The target is an AAA domain-containing protein from Nitrosomonas communis.

Target sequence: MKRLILVVGRSGQGKSYLARFLSFGHSFAALSVDEVYLDFVRTHCPMLYFDALNLYISPHYHAILKNRDHSMTHLGRDFVHEWLRYLATKILGLISLHDNVVVEGCLLDHCANEFQSAMASFGQVFVVSVVKQRYFLNDHELSMESVATLGLGMQEGV

Starting binder sequence: SKIQIAIDVIQSLDSMSEKEQKEYLKKAIRIAMGLEPDDDDVEFDEDIDPTELLFKFIAVLGQ

A model of the two together, with the target as the first chain:
Amino acid sequence: MKRLILVVGRSGQGKSYLARFLSFGHSFAALSVDEVYLDFVRTHCPMLYFDALNLYISPHYHAILKNRDHSMTHLGRDFVHEWLRYLATKILGLISLHDNVVVEGCLLDHCANEFQSAMASFGQVFVVSVVKQRYFLNDHELSMESVATLGLGMQEGV
Amino acid sequence: SKIQIAIDVIQSLDSMSEKEQKEYLKKAIRIAMGLEPDDDDVEFDEDIDPTELLFKFIAVLGQ
């Protein structure tokens, strides 16, 4: 049974800490969306790579983060479509190789539900929100251990 | 594997225009549903974008 945990929330809220906990303690394969984004820019738009290294001032990163009209960026609509396809390929590649995958990044905030719906047929997909080191599935707060056991208790609970 | 088919389809899109991507993905969705690639029984909104079509394809393919 494959499990995919999508970890969302603003920068600095503790997403990567949760992902490292799952990876180190529970054998999840982890994917940092910011690292995927840097690799995407390096390979598809290398002239922007130095801007991407400083994510806080990159206008293209912030345009994706805010889901704004692409007329506000030099890359336009095709850049966002290419980015989302690239990210989908990386996530699909990991779930093909691993039973437990965690993907974390604030760039997921506007597309996590779409990824969840699209990939639900390949396994169980959970969207976990992180706010100030607190973890939420929908409205319910979870410990890190509870996040690690999502989808494992089905046989015991029903 | 179905996951590899999804990856192969995504990689095919890189050489296509937006219009070509939309038509390719519409056909891929129909084929994944067991239909002919030009089957009129499955229609799509005229303003649907390639990312929406891709996510629909992935969802249908995995069923």

All structures and binding effects described here are computed, and none has been measured.

## Mutant 1: L13K and F55L

If you make L13K and F55L in this binder, predicted binding drops sharply. In the starting design, our first baseline, Leu13 of helix 1 rests against the target's Arg85, and Phe55 of helix 3 covers the target's Glu114, Phe115 and Ala118. The mutant cannot be placed reliably on the target. Lysine may repel the arginine, and leucine offers less surface than phenylalanine, but these effects cannot be separated.

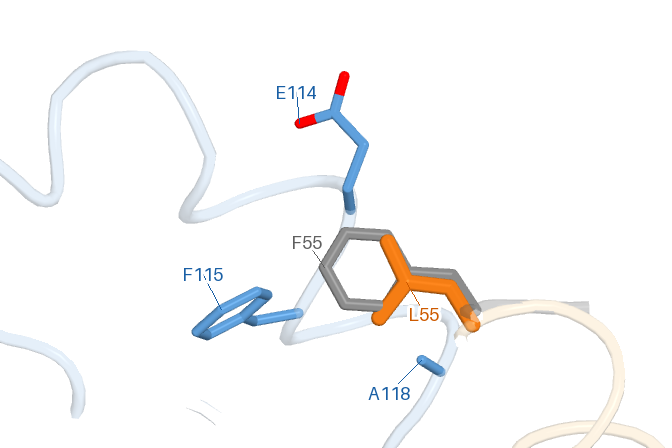
F55L near the target's Glu114, Phe115 and Ala118, with the old side chain gray, the new one orange and target residues blue. Each close-up shows one of several predicted models, with close polar atoms joined by dashes; the discussion ignores those that don't recur across predictions.

## Mutant 2: I58F

Calculations indicate that I58F disfavors complex formation. Ile58, in helix 3, meets the target's Ala118 and Phe122. Phenylalanine also reaches Leu92 and makes a backbone hydrogen bond with Ser121. Despite further gains elsewhere, binder Asp14 and Glu18 lose their salt bridges, and Thr51 its hydrogen bond to the target's His81. The ring may shift the binder enough to disturb distant polar contacts.

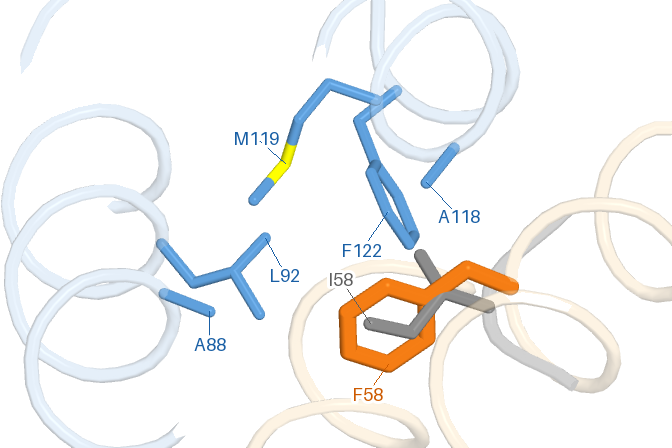
I58F with the target's Leu92, Ala118 and Phe122.

## Mutant 3: E18D and F55M

Relative to the baseline, the mutant with E18D and F55M is predicted to bind worse. Glu18, in helix 2, forms a salt bridge with the target's Arg77 but lies near the like-charged Asp78. The shorter aspartate loses the attraction and keeps the repulsion. Met55 retains the target's Phe115 and Ala118 but gives up Glu114. Either replacement could be responsible.

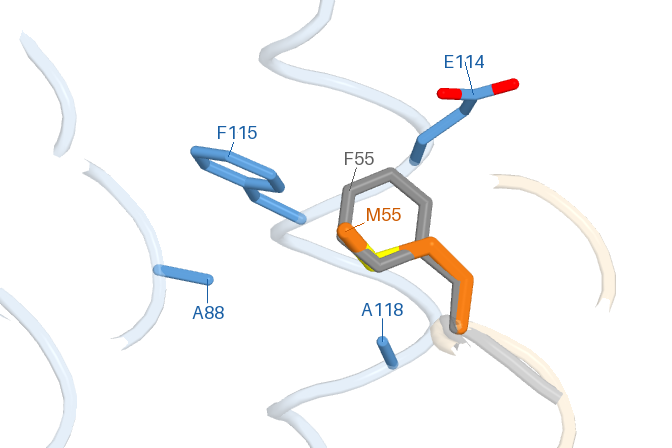
F55M with the target's Glu114, Phe115 and Ala118.

## Mutant 4: T51S

Make T51S, and predicted binding goes up. Thr51, in helix 3, hydrogen-bonds to the target's His81 and touches Leu84. Serine, lacking the methyl group, keeps only the hydrogen bond. Binder Ala59 gains backbone hydrogen bonds with the target's Ala118 and Ser121, while Glu18 loses its salt bridge. The smaller side chain may let helix 3 settle more closely. This mutant becomes the baseline.

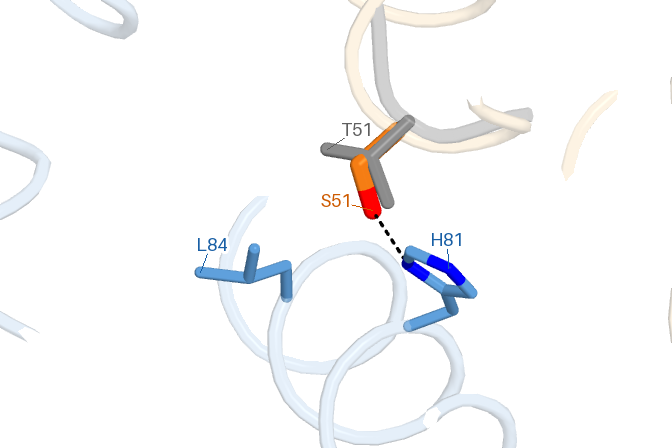
T51S beside the target's His81 and Leu84.

## Mutant 5: K2M

Our calculations indicate that K2M works against complex formation. The binder's Lys2, at the start of helix 1, only grazes the target's Phe122, and methionine does no more. Binder Ala59 loses its new backbone hydrogen bonds, although the local contacts do not show why.

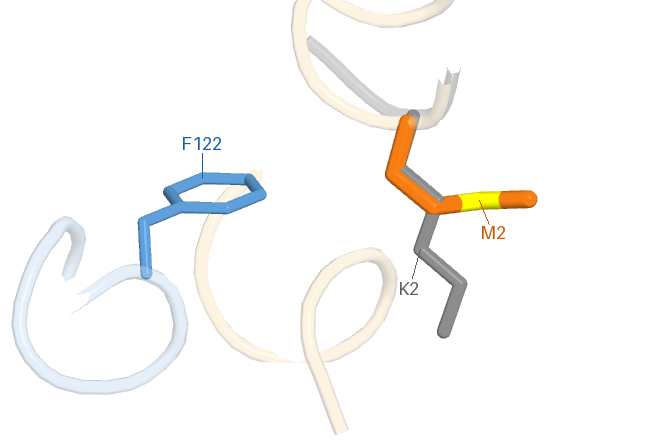
K2M near the target's Phe122.

## Mutant 6: K2R

Compared with the baseline, K2R is expected to bind less well. Arginine preserves both the positive charge and the marginal contact with the target's Phe122, so the contacts leave this result unexplained. Lysine stays.

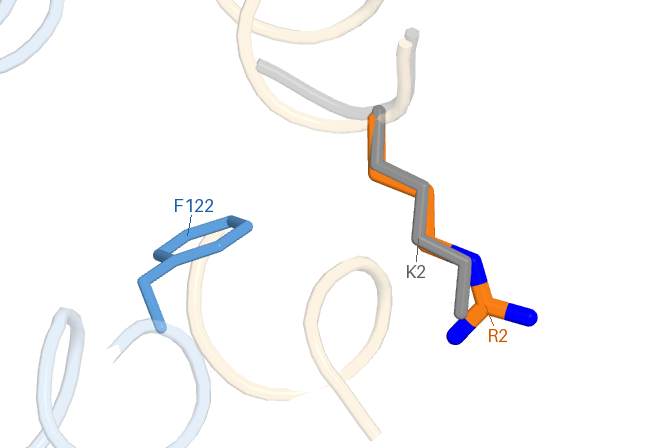
K2R near the target's Phe122.

## Mutant 7: I7L and A59L

If you introduce I7L and A59L, modelled binding falls steeply. In helix 1, Leu7 keeps the isoleucine's contact with the target's Leu92 and adds Thr89. Leu59 merely brushes the target's Ser117 and Ala118, losing the alanine's close fit and backbone hydrogen bonds, though binder Gly62 now bonds to Ser121. A branched side chain may hold this end of helix 3 away, but neither replacement is tested alone.

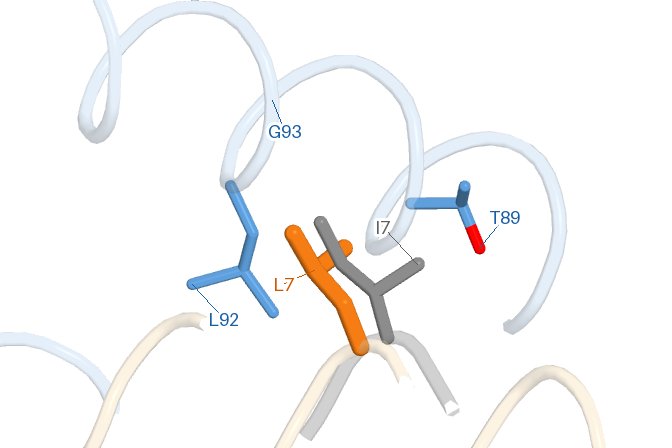
I7L with the target's Thr89, Leu92 and Gly93.

## Mutant 8: D14W and S51Y

The calculations indicate that D14W with S51Y strongly disfavors complex formation. Asp14, in helix 1, normally forms a salt bridge with the target's Arg85, and Ser51 hydrogen-bonds to its His81. With bulky rings at both positions, no dependable binding arrangement emerges. Lost charge pairing, crowding or both could be the cause.

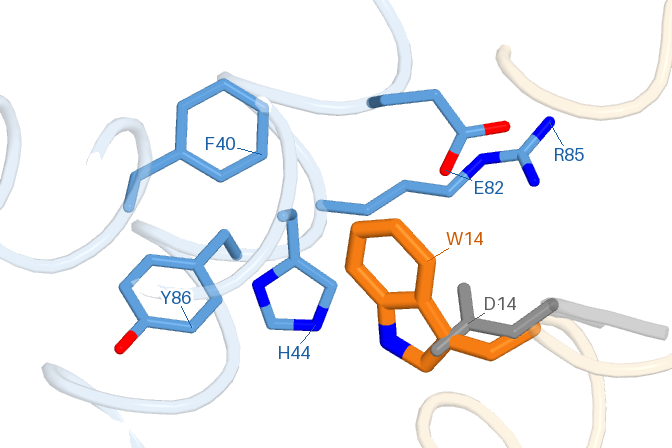
D14W among the target's His44, Glu82, Arg85 and Tyr86.

## Mutant 9: S51E

Against the baseline, S51E is predicted to bind much worse. Glutamate keeps the hydrogen bond to the target's His81 and adds packing against His81 and Leu84. However, binder Asp49 and Pro50 lose contact with His81, and Ala59 loses its backbone bond to the target's Ala118. The longer, charged side chain seems to make its contacts at its neighbors' expense.

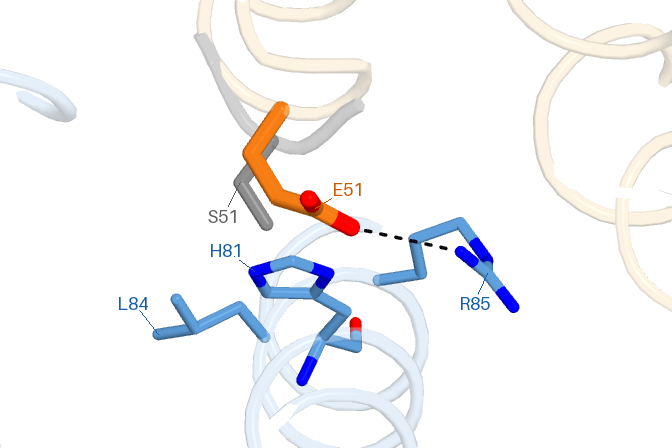
S51E with the target's His81, Leu84 and Arg85.

## Mutant 10: D14E

If you make D14E, predicted binding goes down. The charge is unchanged, yet the salt bridge to the target's Arg85 gives way to glancing contacts with Arg85 and His44. Binder Ala59 also loses its backbone hydrogen bonds. Salt bridges depend on geometry, and one extra methylene apparently misplaces the carboxylate.

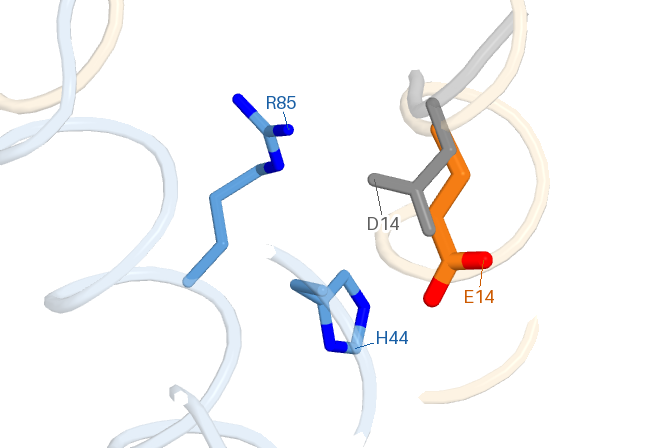
D14E with the target's His44 and Arg85.

## Mutant 11: A6I and D49A

Calculations indicate that A6I with D49A makes complex formation less favorable. Ala6, in helix 1, hardly reaches the target's Leu92, whereas isoleucine lies against Leu92 and Phe122. Binder Ile7 and Ile58 lose those respective partners, suggesting that packing is only redistributed. In the loop before helix 3, Ala49 gives up the aspartate's contact with the target's His81, and Ser51 loses its hydrogen bond. Either replacement may carry the cost.

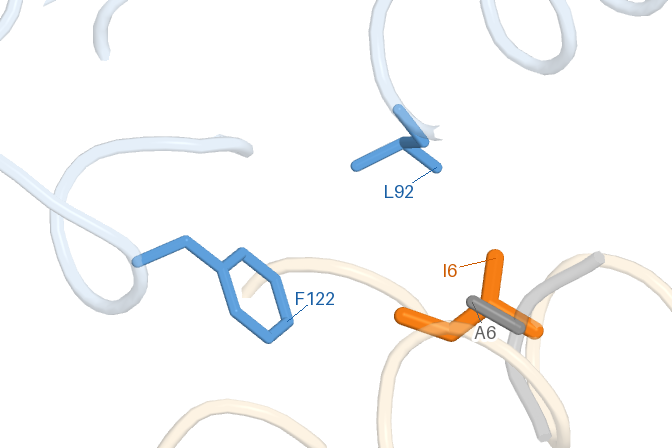
A6I beside the target's Leu92 and Phe122.

## Mutant 12: S51D

Relative to the baseline, S51D is expected to bind far worse. Like glutamate, aspartate hydrogen-bonds to the target's His81 and presses against it, while binder Asp49 and Pro50 lose their hold on that residue. Threonine, glutamate and aspartate all make the hydrogen bond yet trail serine, which suggests that this site suits a very small, neutral side chain.

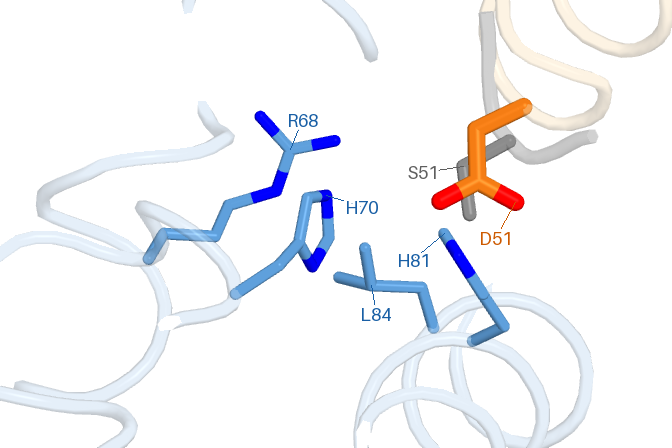
S51D with the target's Arg68, His70, His81 and Leu84.

## Mutant 13: E18L

Introduce E18L, and modelled binding rises. In this baseline, Glu18 has no salt bridge and simply sits near the target's negative Asp78. Leucine lies against that loop residue without repelling it. Binder Gln21 gains a hydrogen bond to the target's His81 and Phe55 reaches Leu84, though binder Asp49 leaves His81 and approaches Asp78. Removing the charge at position 18 plausibly helps. The replacement is carried forward.

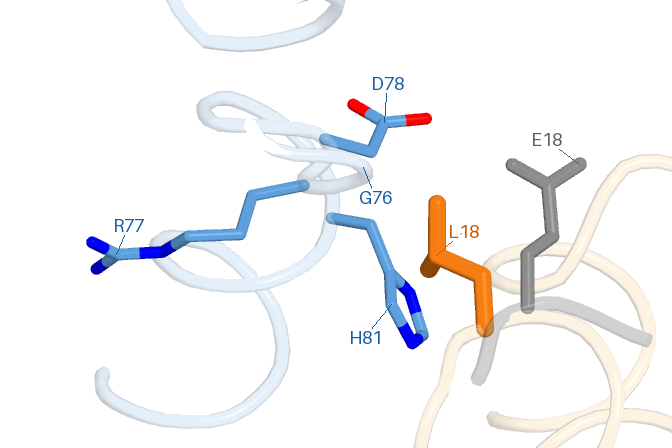
E18L with the target's Arg77, Asp78 and His81.

## Mutant 14: Y24K and A59K

Our calculations indicate that Y24K with A59K favors complex formation. Position 24, in helix 2, has no lasting target contact with either side chain. Lys59 loses the backbone bond to the target's Ala118 but still rests against it and hydrogen-bonds to Ser117, as suits a flexible chain with a polar tip. Binder Ile10, Leu18 and Gln21 gain contacts with the target's Arg85, His81 and Glu82, respectively. Neither replacement can be credited alone, and both enter the baseline.

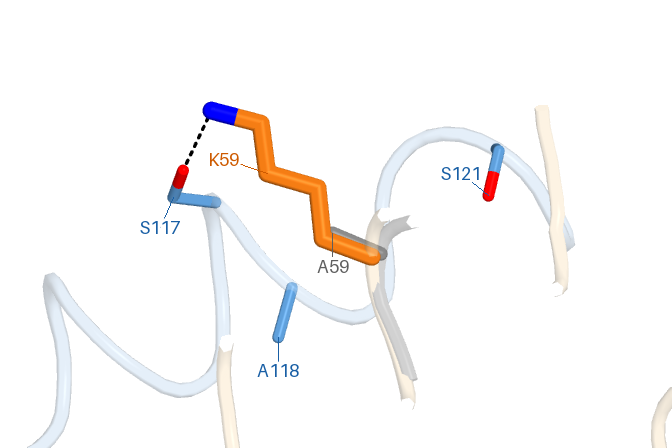
A59K with the target's Ser117, Ala118 and Ser121.

## Mutant 15: L54F

Compared with the baseline, L54F is predicted to bind much more weakly. Leu54, in helix 3, lies against the target's Arg85, and phenylalanine spreads onto His81, Leu84 and Ala88 as well. Meanwhile, binder Ile10 loses its backbone bond to Arg85, and Leu18 and Gln21 lose His81. The ring may wedge helices 1 and 2 away from the target.

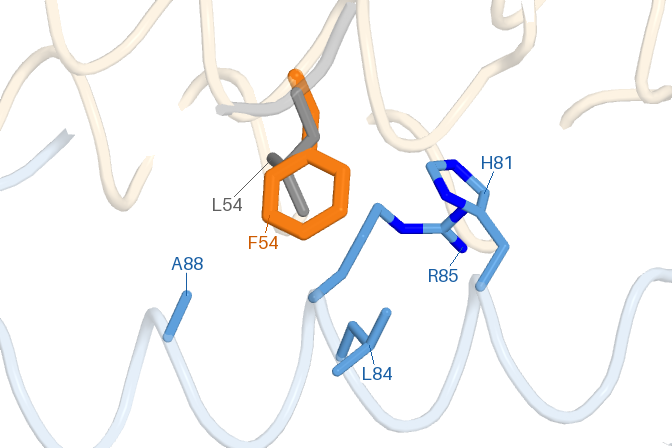
L54F with the target's His81, Leu84, Arg85 and Ala88.

## Mutant 16: L18E and L61A

If you make L18E and L61A, predicted binding stays about level. Glu18 trades leucine's contact with the target's His81 for renewed proximity to Asp78. In helix 3, Leu61 has no steady target contact, and alanine only skims the target's Phe122. Nearby contacts rearrange, with both gains and losses. The benefit of Leu18 may depend on context, or L61A may offset its loss. The baseline stands.

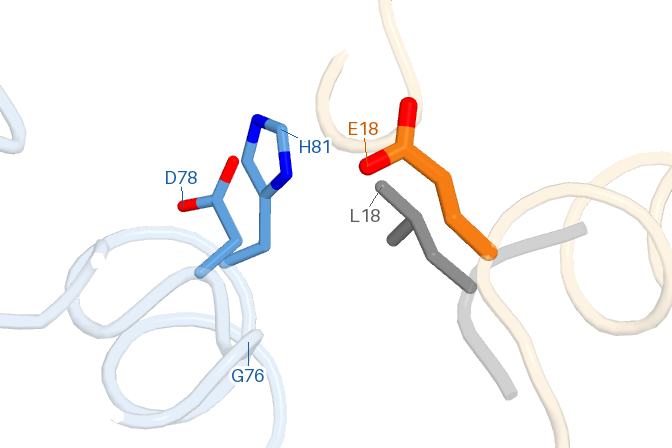
L18E with the target's Gly76, Asp78 and His81.

## Mutant 17: L18M

The calculations indicate that L18M is roughly neutral toward complex formation. Methionine keeps the contact with the target's His81 and extends to Asp78, while binder Leu54 picks up the target's Leu84. Either nonpolar side chain seems to serve at this edge of the interface, and leucine is retained.

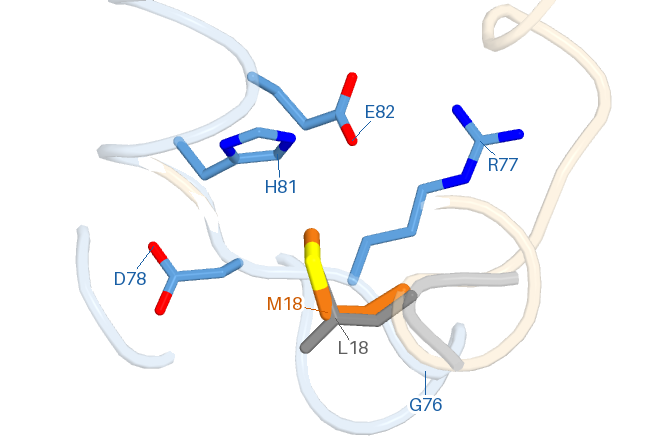
L18M with the target's Arg77, Asp78, His81 and Glu82.

## Mutant 18: L54K

Relative to the baseline, L54K is expected to bind far worse. No trustworthy placement on the target is found. Lysine would put a positive charge where leucine meets the target's Arg85, so repulsion and the cost of burying a charge are plausible causes.

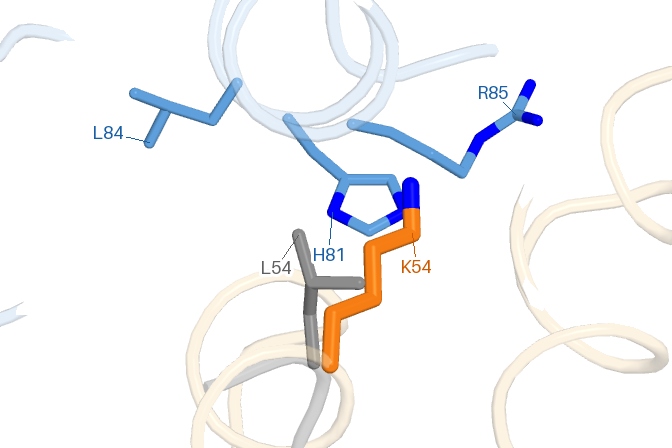
L54K laid onto the earlier design's pose, with the target's His81, Leu84 and Arg85.

## Mutant 19: M16E

If you make M16E, modelled binding changes little. Met16, in the loop after helix 1, has only a faint contact with the target's Arg77. Glutamate makes a backbone hydrogen bond with it but no salt bridge. Binder Leu54 and Phe55 reach the target's Leu84, while Ser51 loses its bond to His81. These changes may cancel, and the replacement is not kept.

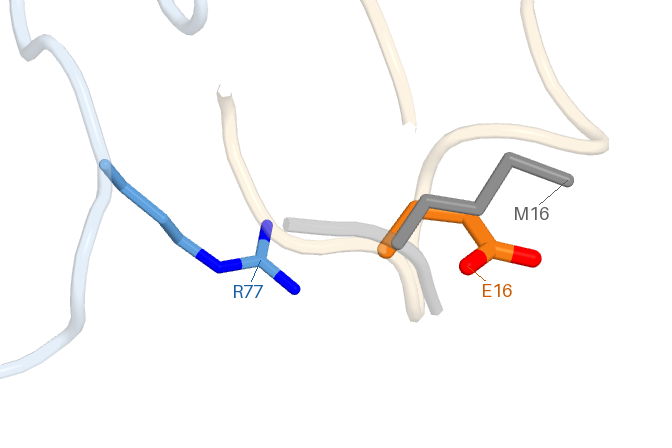
M16E beside the target's Arg77.

## The final design and what the predictions favor

The best design is mutant 14, carrying E18L, Y24K, T51S and A59K. It is predicted to bind far better than the starting binder, and its interface is modelled with confidence.

Final binder sequence: SKIQIAIDVIQSLDSMSLKEQKEKLKKAIRIAMGLEPDDDDVEFDEDIDPSELLFKFIKVLGQ

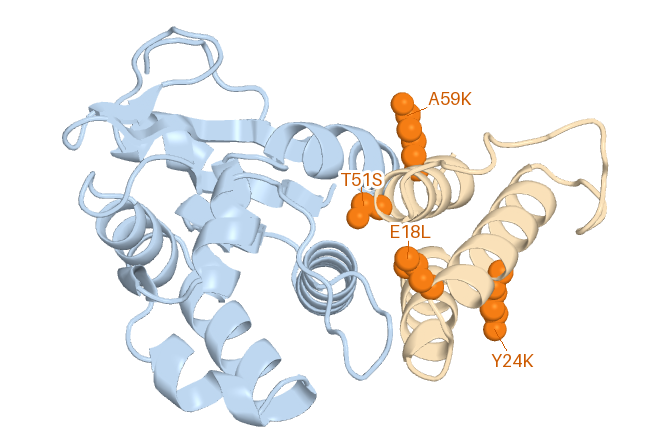
The final complex, with the target pale blue, the binder pale orange and side chains that differ from the start as orange spheres.

The predictions favor a binder that surrounds the target's Arg85 with aliphatic side chains at positions 10, 13 and 54, a short acidic Asp14, and a hydrogen bond from Gln21. Beside the target's His81, they favor a small, neutral serine at 51, supported by Pro50, Gln21 and leucine or methionine at 18.

Nonpolar side chains cover the rest of the site: binder Ile3 and Ile7 at the target's Leu92, and Phe55 and Ile58 around its Ala118. Lys59 offers a polar tip to the target's Ser117, though its benefit is seen only together with Lys24.

The predictions argue against aromatic rings at 54 and 58, lysine at 54, acidic residues at 51, a longer acid at 14, and methionine or arginine at 2. On this surface, a larger side chain that gains contacts of its own often costs its neighbors theirs.